Designing a minibinder against a Bakolyvirus DUF1508 protein

The surface this binder covers combines helices rich in hydrophobic side chains, strands with an edge open to backbone pairing, and several loops. It belongs to our target, a DUF1508 domain-containing protein from Bakolyvirus.

The target sequence: MLAIVSRLWFYCNALAFLLNFNIMSIKHQLEGSMRESNIKHEAGRFWVCDDGEKYLVMAAGITHSVSESAYTRDADGLSTAIARTDWLAKRESEGVKLKI

The starting minibinder, of 72 residues: SNLMRVPVVFQGTTLLVFVDKTDSLVQILIKVTRVLIEHIEKKKRNGDAEYDDDEILKMLREMLKILEELNQ

The two are predicted to dock like this:
């Protein structure tokens, strides 16, 4: 028990440092995490996320979404994020294989 | 809906990991770890590997093994 906990603690702290992520506050983060109101636009499997600091162009997958690009949190940034999202969806619908 | 998203920032990329609202902390950590492994493996296949990605993968795989043992 103690040796397993010590190994886990070491790896979790090393990982948290690399990820800029606080493992001990995961449950608290879930309570303040992304809600549907953070979705500003959708096209295909792509969507615009407002994370409070930036507009992110996200690509949805089965187990997670991943950011493709980020834009300033203002009207110009939002317009660019929407245009990028629409463009990615169009390319995918045309059969282009995206690395995302 | 029971679906929740855990935000993780890794090497400048934001991942929103899907978890169940009823998942234990150990189960959440397993899901996050699996997603990170998948993400880094995909980066390597795409030729986008970072300098320390192999050492990070080694650490993630060991962490996953420990977490799966704890989840028994």
């Amino acid at each position: 028990m103690l040796a397993i906990v010590s190994r886990l603690w070491f790896y979790c702290n090393a990982l948290a440092f690399l990820l800029n992520f606080n493992i001990m506050s995961i449950k608290h983060q879930l309570e303040g995490s992304m809600r549907e109101s953070n979705i500003k636009h959708e096209a295909g499997r792509f969507w615009v996320c407002d994370d409070g600091e930036k507009y992110l162009v996200m690509a949805a997958g089965i187990t997670h979404s991943v950011s493709e690009s980020a834009y300033t949190r203002d009207a110009d940034g939002l317009s660019t994020a929407i245009a990028r999202t629409d463009w990615l969806a169009k390319r995918e619908s045309e059969g282009v294989k995206l690395k995302i | 809906s029971n679906l929740m998203r855990v935000p993780v920032v890794f090497q400048g990329t934001t991942l929103l990991v899907f978890v169940d609202k009823t998942d234990s902390l150990v189960q959440i950590l397993i899901k996050v770890t699996r997603v990170l492994i998948e993400h880094i493996e995909k980066k390597k296949r795409n030729g986008d590997a970072e300098y320390d990605d192999d050492e990070i993968l080694k650490m993630l795989r060991e962490m996953l093994k420990i977490l799966e043992e704890l989840n028994q």

All structures and outcomes here are predictions, with no measured affinity behind them. Each mutant is made from the best design so far and compared with it, and its replacements carry forward only if it improves on that design. Residues are the binder's unless assigned to the target.

What happens with L36R and K42E in the first helix? The mutant is a far poorer predicted binder. L36 rests against target L19, whereas arginine only grazes target F21. K42 donates hydrogen bonds to the backbone of target K99 and I100, which glutamate cannot do. Either loss could be responsible.

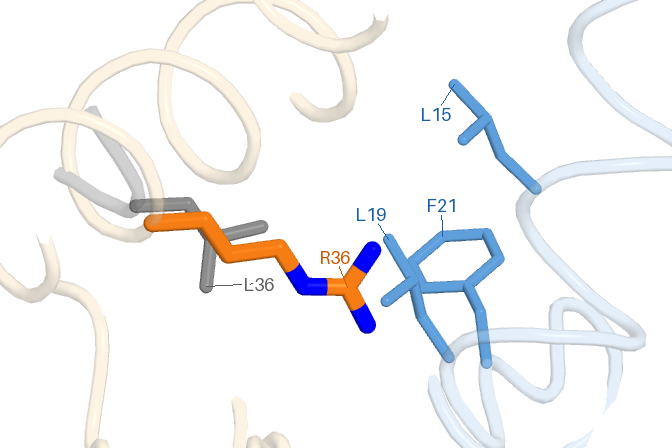
L36R is shown with the old side chain in gray, the new in orange, and target L15, L19 and F21 in blue. The close-ups each come from a single predicted structure, whose polar contacts are dashed; the text goes by what most predictions agree on, which may be fewer bonds.

How do E62L and I66T fare in the second helix? Predicted binding is about unchanged. Both new side chains settle against target F10, perhaps making up for the packing that I66 provides on target R7 and Y11.

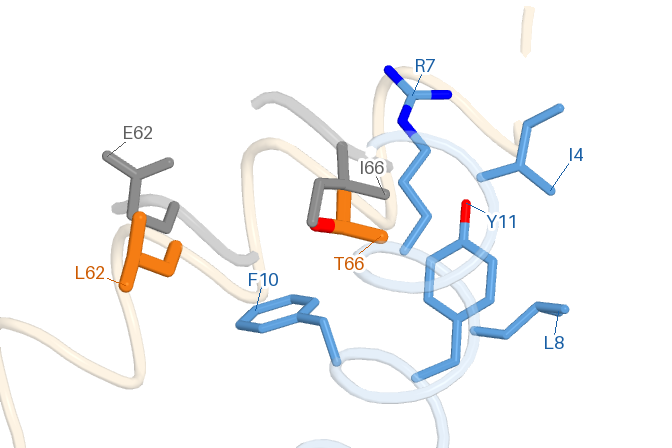
I66T and E62L appear with target R7, F10 and Y11.

What about V9T with L29M? They give a comparable predicted binder. Position 9 remains at the fringe of target L19. Methionine reaches target F21 and I23, a fuller contact than leucine makes, yet the pair brings no net benefit.

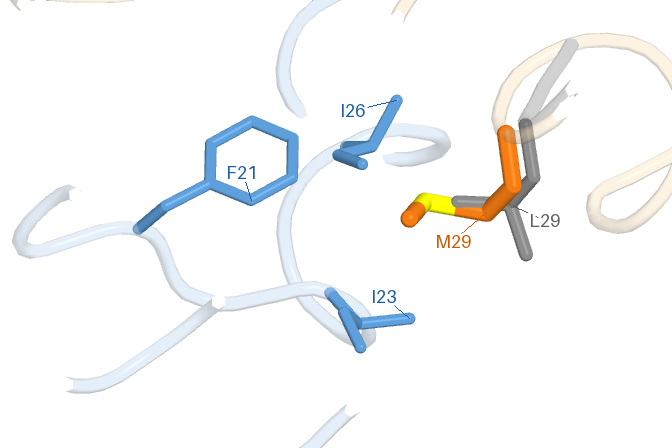
L29M is shown beside target F21, I23 and I26.

Suppose we combine L16F and D23W? We get a much poorer predicted binder, with no reliable placement on the target. In the second strand, L16 nestles against target M34, W47 and M58, while the loop residue D23 hydrogen bonds through its backbone to target K27. An aromatic ring may be too bulky at either site.

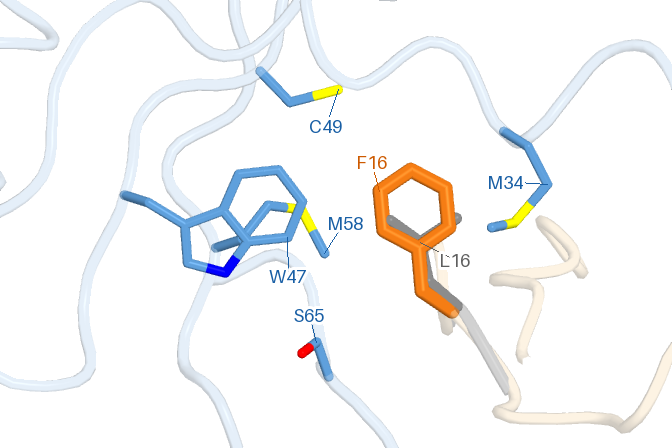
L16F appears among target M34, W47 and M58.

Do F18H and E38P change anything? The mutant is about as good a predicted binder. Histidine keeps the second strand's backbone pairing with target T63 and still lies against target T63 and H64. The first helix loses its hydrogen bonds to target K99, which suggests that they are dispensable here.

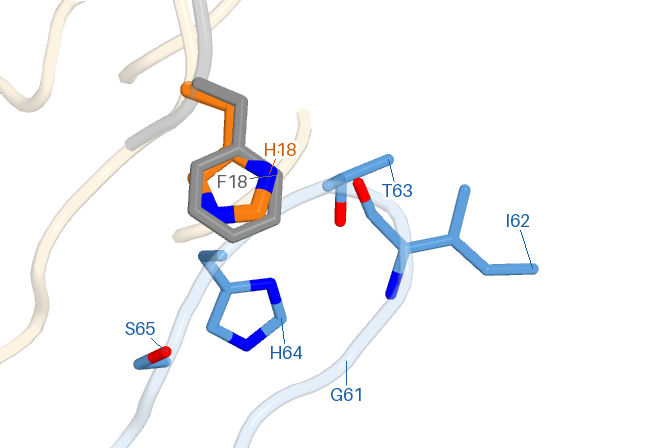
F18H is shown along target G61 to S65.

What follows from T14I and V17P in the second strand? A far poorer predicted binder results, and its position is uncertain. T14 pairs with the backbone of target S67 and touches target L56. V17 has little target contact, but proline lacks a backbone NH and could distort the pairing strand.

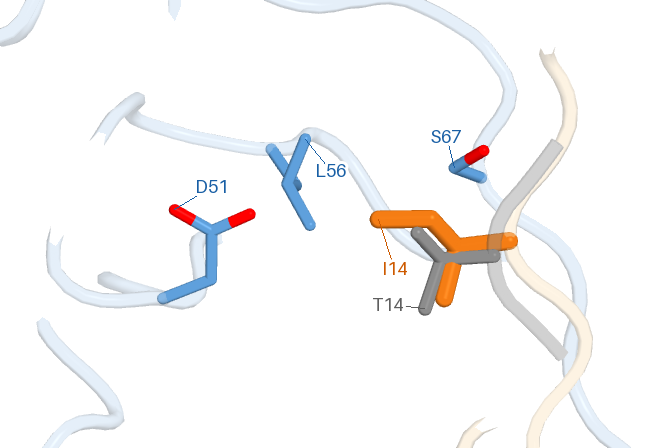
T14I appears with target D51, L56 and S67.

Where do V9Y and I28V leave us? With a similar predicted binder. Tyrosine merely brushes target F21. The shorter valine gives up the packing on target I26 and K27, apparently at little cost.

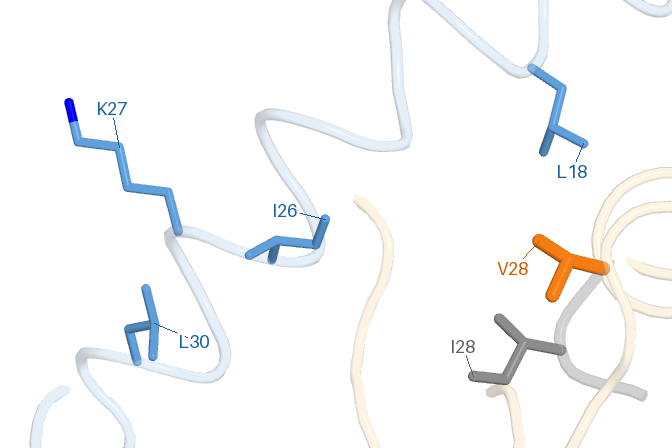
I28V is shown near target I26, K27 and L30.

And V17N together with L70M? This is a much poorer predicted binder, lacking a dependable bound arrangement. V17 only skims target T63 and H64, as L70 does target L8, so direct contacts do not explain the drop.

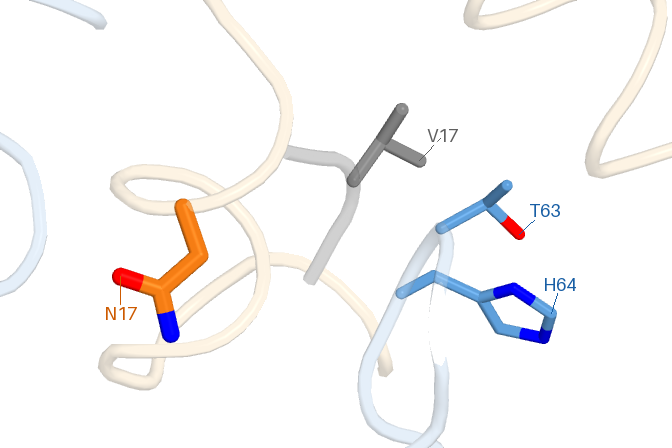
V17N, laid onto the earlier design's pose, appears beside target T63 and H64.

What if V8A and L36A shorten two hydrophobic side chains? The mutant is a poorer predicted binder. Both original residues press on target L19. A8 still does, but A36 hardly reaches it, so thinner coverage of that leucine is a plausible cause.

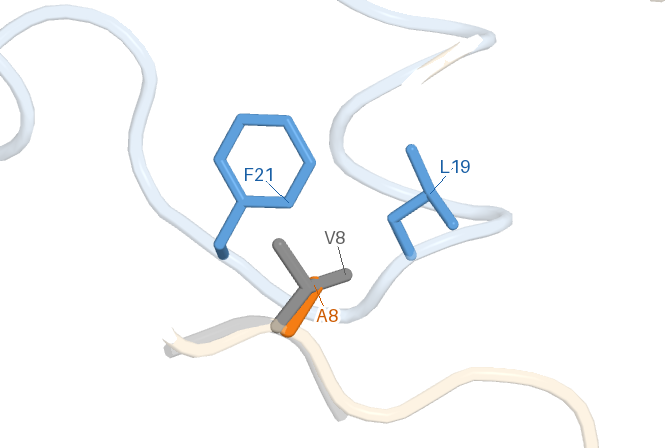
V8A is shown with target L19 and F21.

How does F18Y do alongside L60A? The pair makes a better predicted binder, and both replacements enter the best design so far. Tyrosine preserves the ring's packing on target I62, T63 and H64, and adds hydrogen bonds to target S65 and the backbone of target G61 and H64. Position 60 has no lasting target contact before or after, so the new hydroxyl is the likelier contributor, though it is not tested alone.

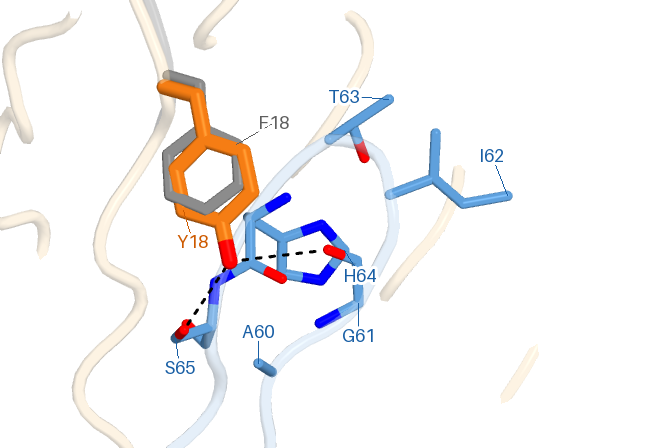
F18Y appears along target A60 to S65.

What comes of P7L and L16D? The mutant is a far poorer predicted binder and cannot be placed with confidence. P7 is peripheral, but L16 sits on target W47 and M58, where burying an aspartate's charge would probably be costly.

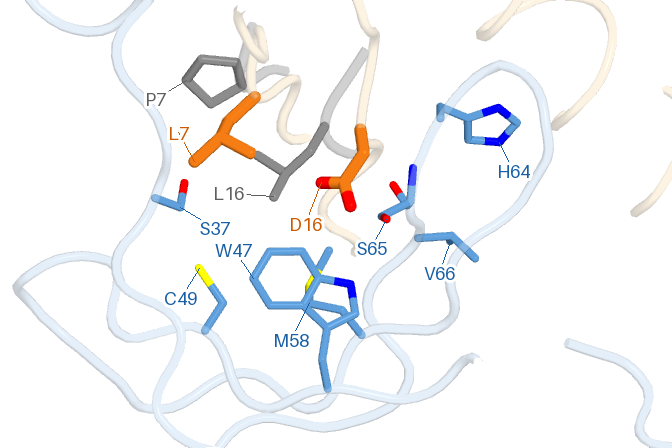
L16D and P7L, laid onto the earlier design's pose, are shown with target W47, M58 and S65.

How about Y18W with E38K? These yield a much poorer predicted binder. Tryptophan keeps none of the tyrosine's steady contacts, perhaps because its larger ring does not fit against the loop. Lysine also forfeits the hydrogen bond from E38 to target T63.

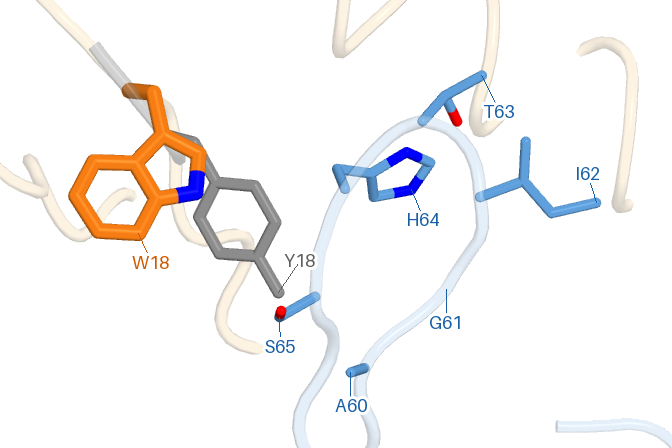
Y18W appears beside target A60 to S65.

What do V17Q and V19K do to the design? They make it a far poorer predicted binder, with no trustworthy placement. Neither valine has much target contact. Valine favors strand conformations, so the damage may lie in the binder's own fold.

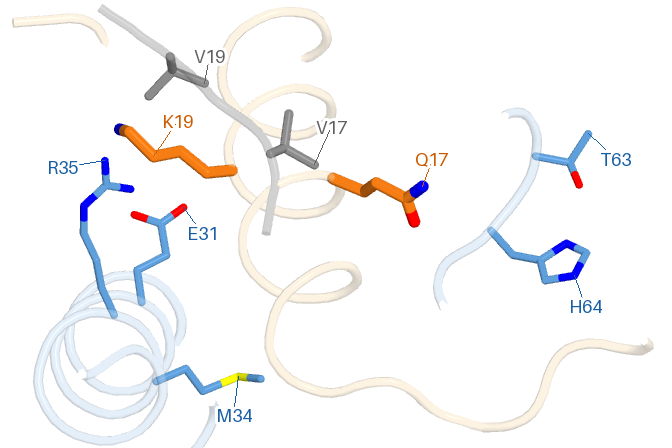
V17Q and V19K are shown with target E31, M34, R35, T63 and H64.

Does combining V9S and L67V matter? Predicted binding stays roughly level, although the binder shifts on the target. Position 9 still makes only glancing contact, and position 67 trades target L8 for target F10, one hydrophobic partner for another.

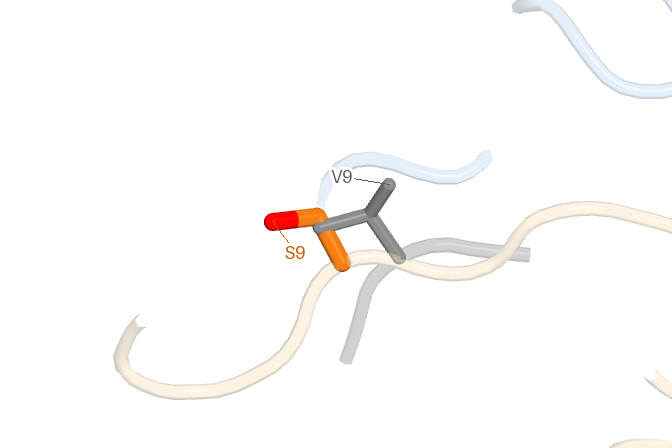
V9S is shown with no target residue close enough to draw.

What happens when L29M is paired with K65P? We obtain a better predicted binder, and both replacements join the best design so far. Methionine lies against target Y11, C12 and I23, where leucine scarcely meets the target. Elsewhere, T33 gains a hydrogen bond to target Y11, and V9 pairs with the backbone of target L19. Position 65 makes no steady contact, but proline may reshape the second helix. Since L29M brings no gain in its earlier pairing with V9T, we cannot credit methionine alone.

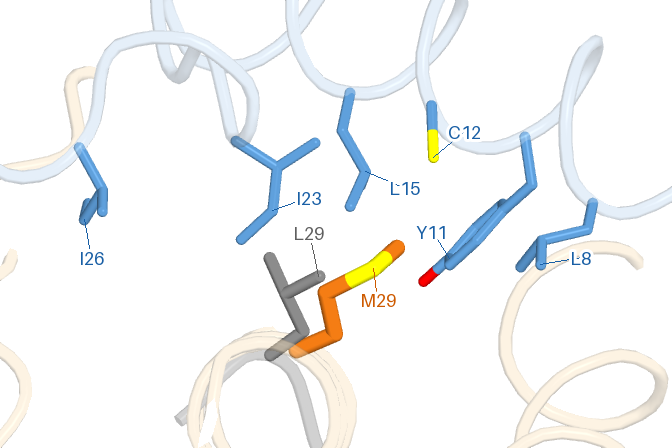
L29M appears among target Y11, C12, I23 and I26.

How do L36T and K42H turn out? The result is a poorer predicted binder. Threonine still touches target L19 but offers less hydrophobic surface, while histidine keeps the hydrogen bond to target K99 and loses target I100. M29 and T33 also lose hold of target Y11, so several changes may contribute.

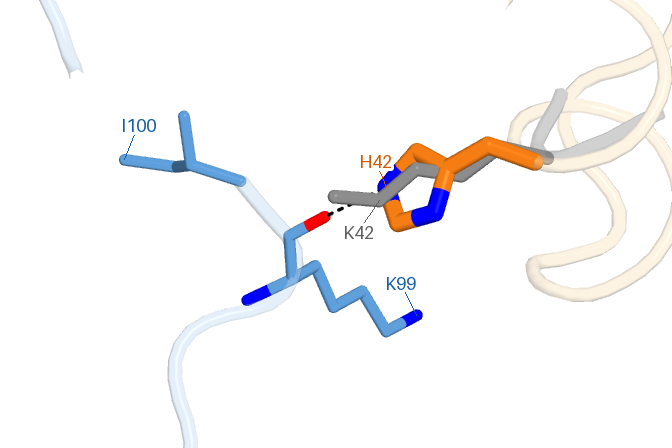
K42H is shown with target K99 and I100.

What is the effect of M4I and N46Q? The mutant is an essentially equivalent predicted binder. Isoleucine takes over the first strand's packing on target L30, and glutamine preserves the hydrogen bond to the backbone of target K99. Similar chemistry seems to do similar work.

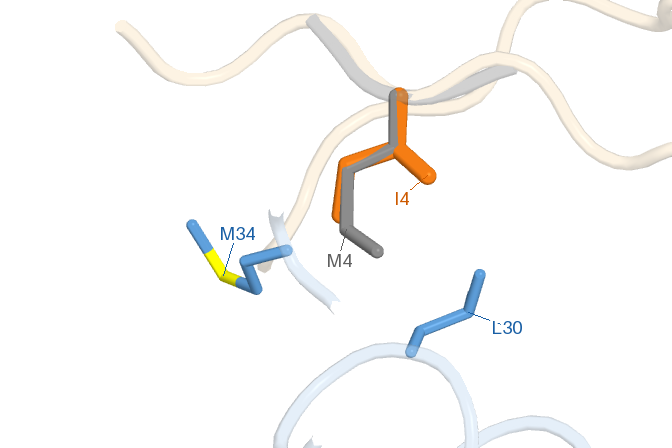
M4I appears beside target L30 and M34.

And if we make M4R and L67Y? That gives a poorer predicted binder. Arginine still meets target L30, and position 67 remains marginal. Along the first strand, however, V6 loses target F21, while V8 and V9 lose target L19. Either replacement might be unsettling that strand.

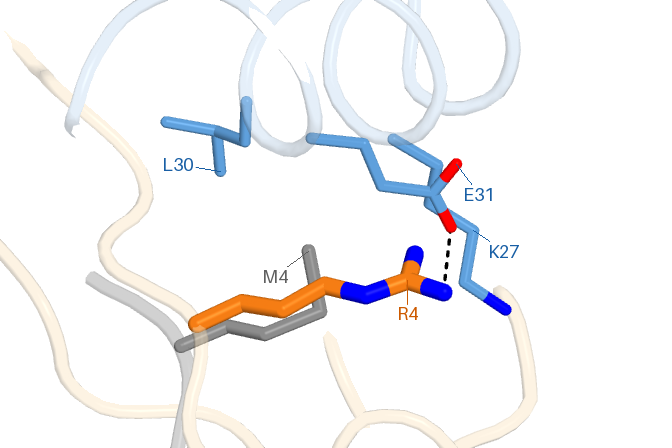
M4R is shown near target K27, L30 and E31.

The best design overall carries F18Y, L29M, L60A and K65P. It is a far better predicted binder than the start, and its interface is modelled with confidence.

Its sequence: SNLMRVPVVFQGTTLLVYVDKTDSLVQIMIKVTRVLIEHIEKKKRNGDAEYDDDEILKMAREMLPILEELNQ

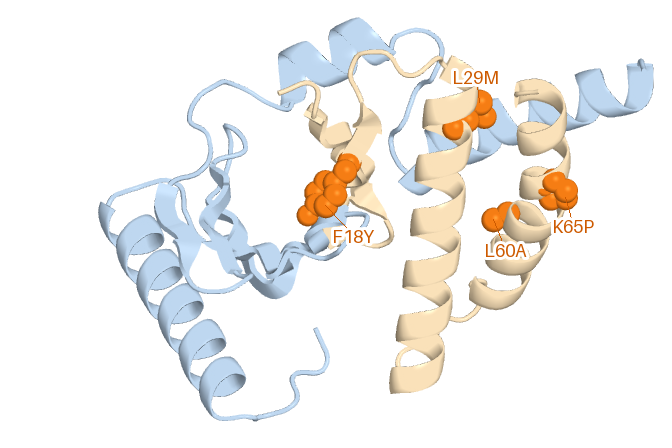
The whole final complex shows the target in pale blue, the binder in pale orange, and side chains that differ from the start as orange spheres.

So what does this target want? The predictions favor a binder strand whose backbone at positions 14, 16 and 18 pairs with target S67, S65 and T63. They favor leucine at 16, against target W47 and M58, and tyrosine at 18, offering both a ring and a hydroxyl to the target's loop. Hydrophobic V6, V8 and L36 cover the patch at target L19 and F21, while flexible M29, in the company of P65, reaches target Y11, C12 and I23. Position 4 accepts methionine or isoleucine against target L30, and the side chain at 9 can vary widely.

The warnings are less certain, because the replacements come in pairs. Still, the predictions argue against a charge or a ring at 16, tryptophan at 18, arginine at 4, and small or polar residues at 36. They also favor keeping V17: it hardly meets the target, yet every mutant that replaces it is a far poorer predicted binder.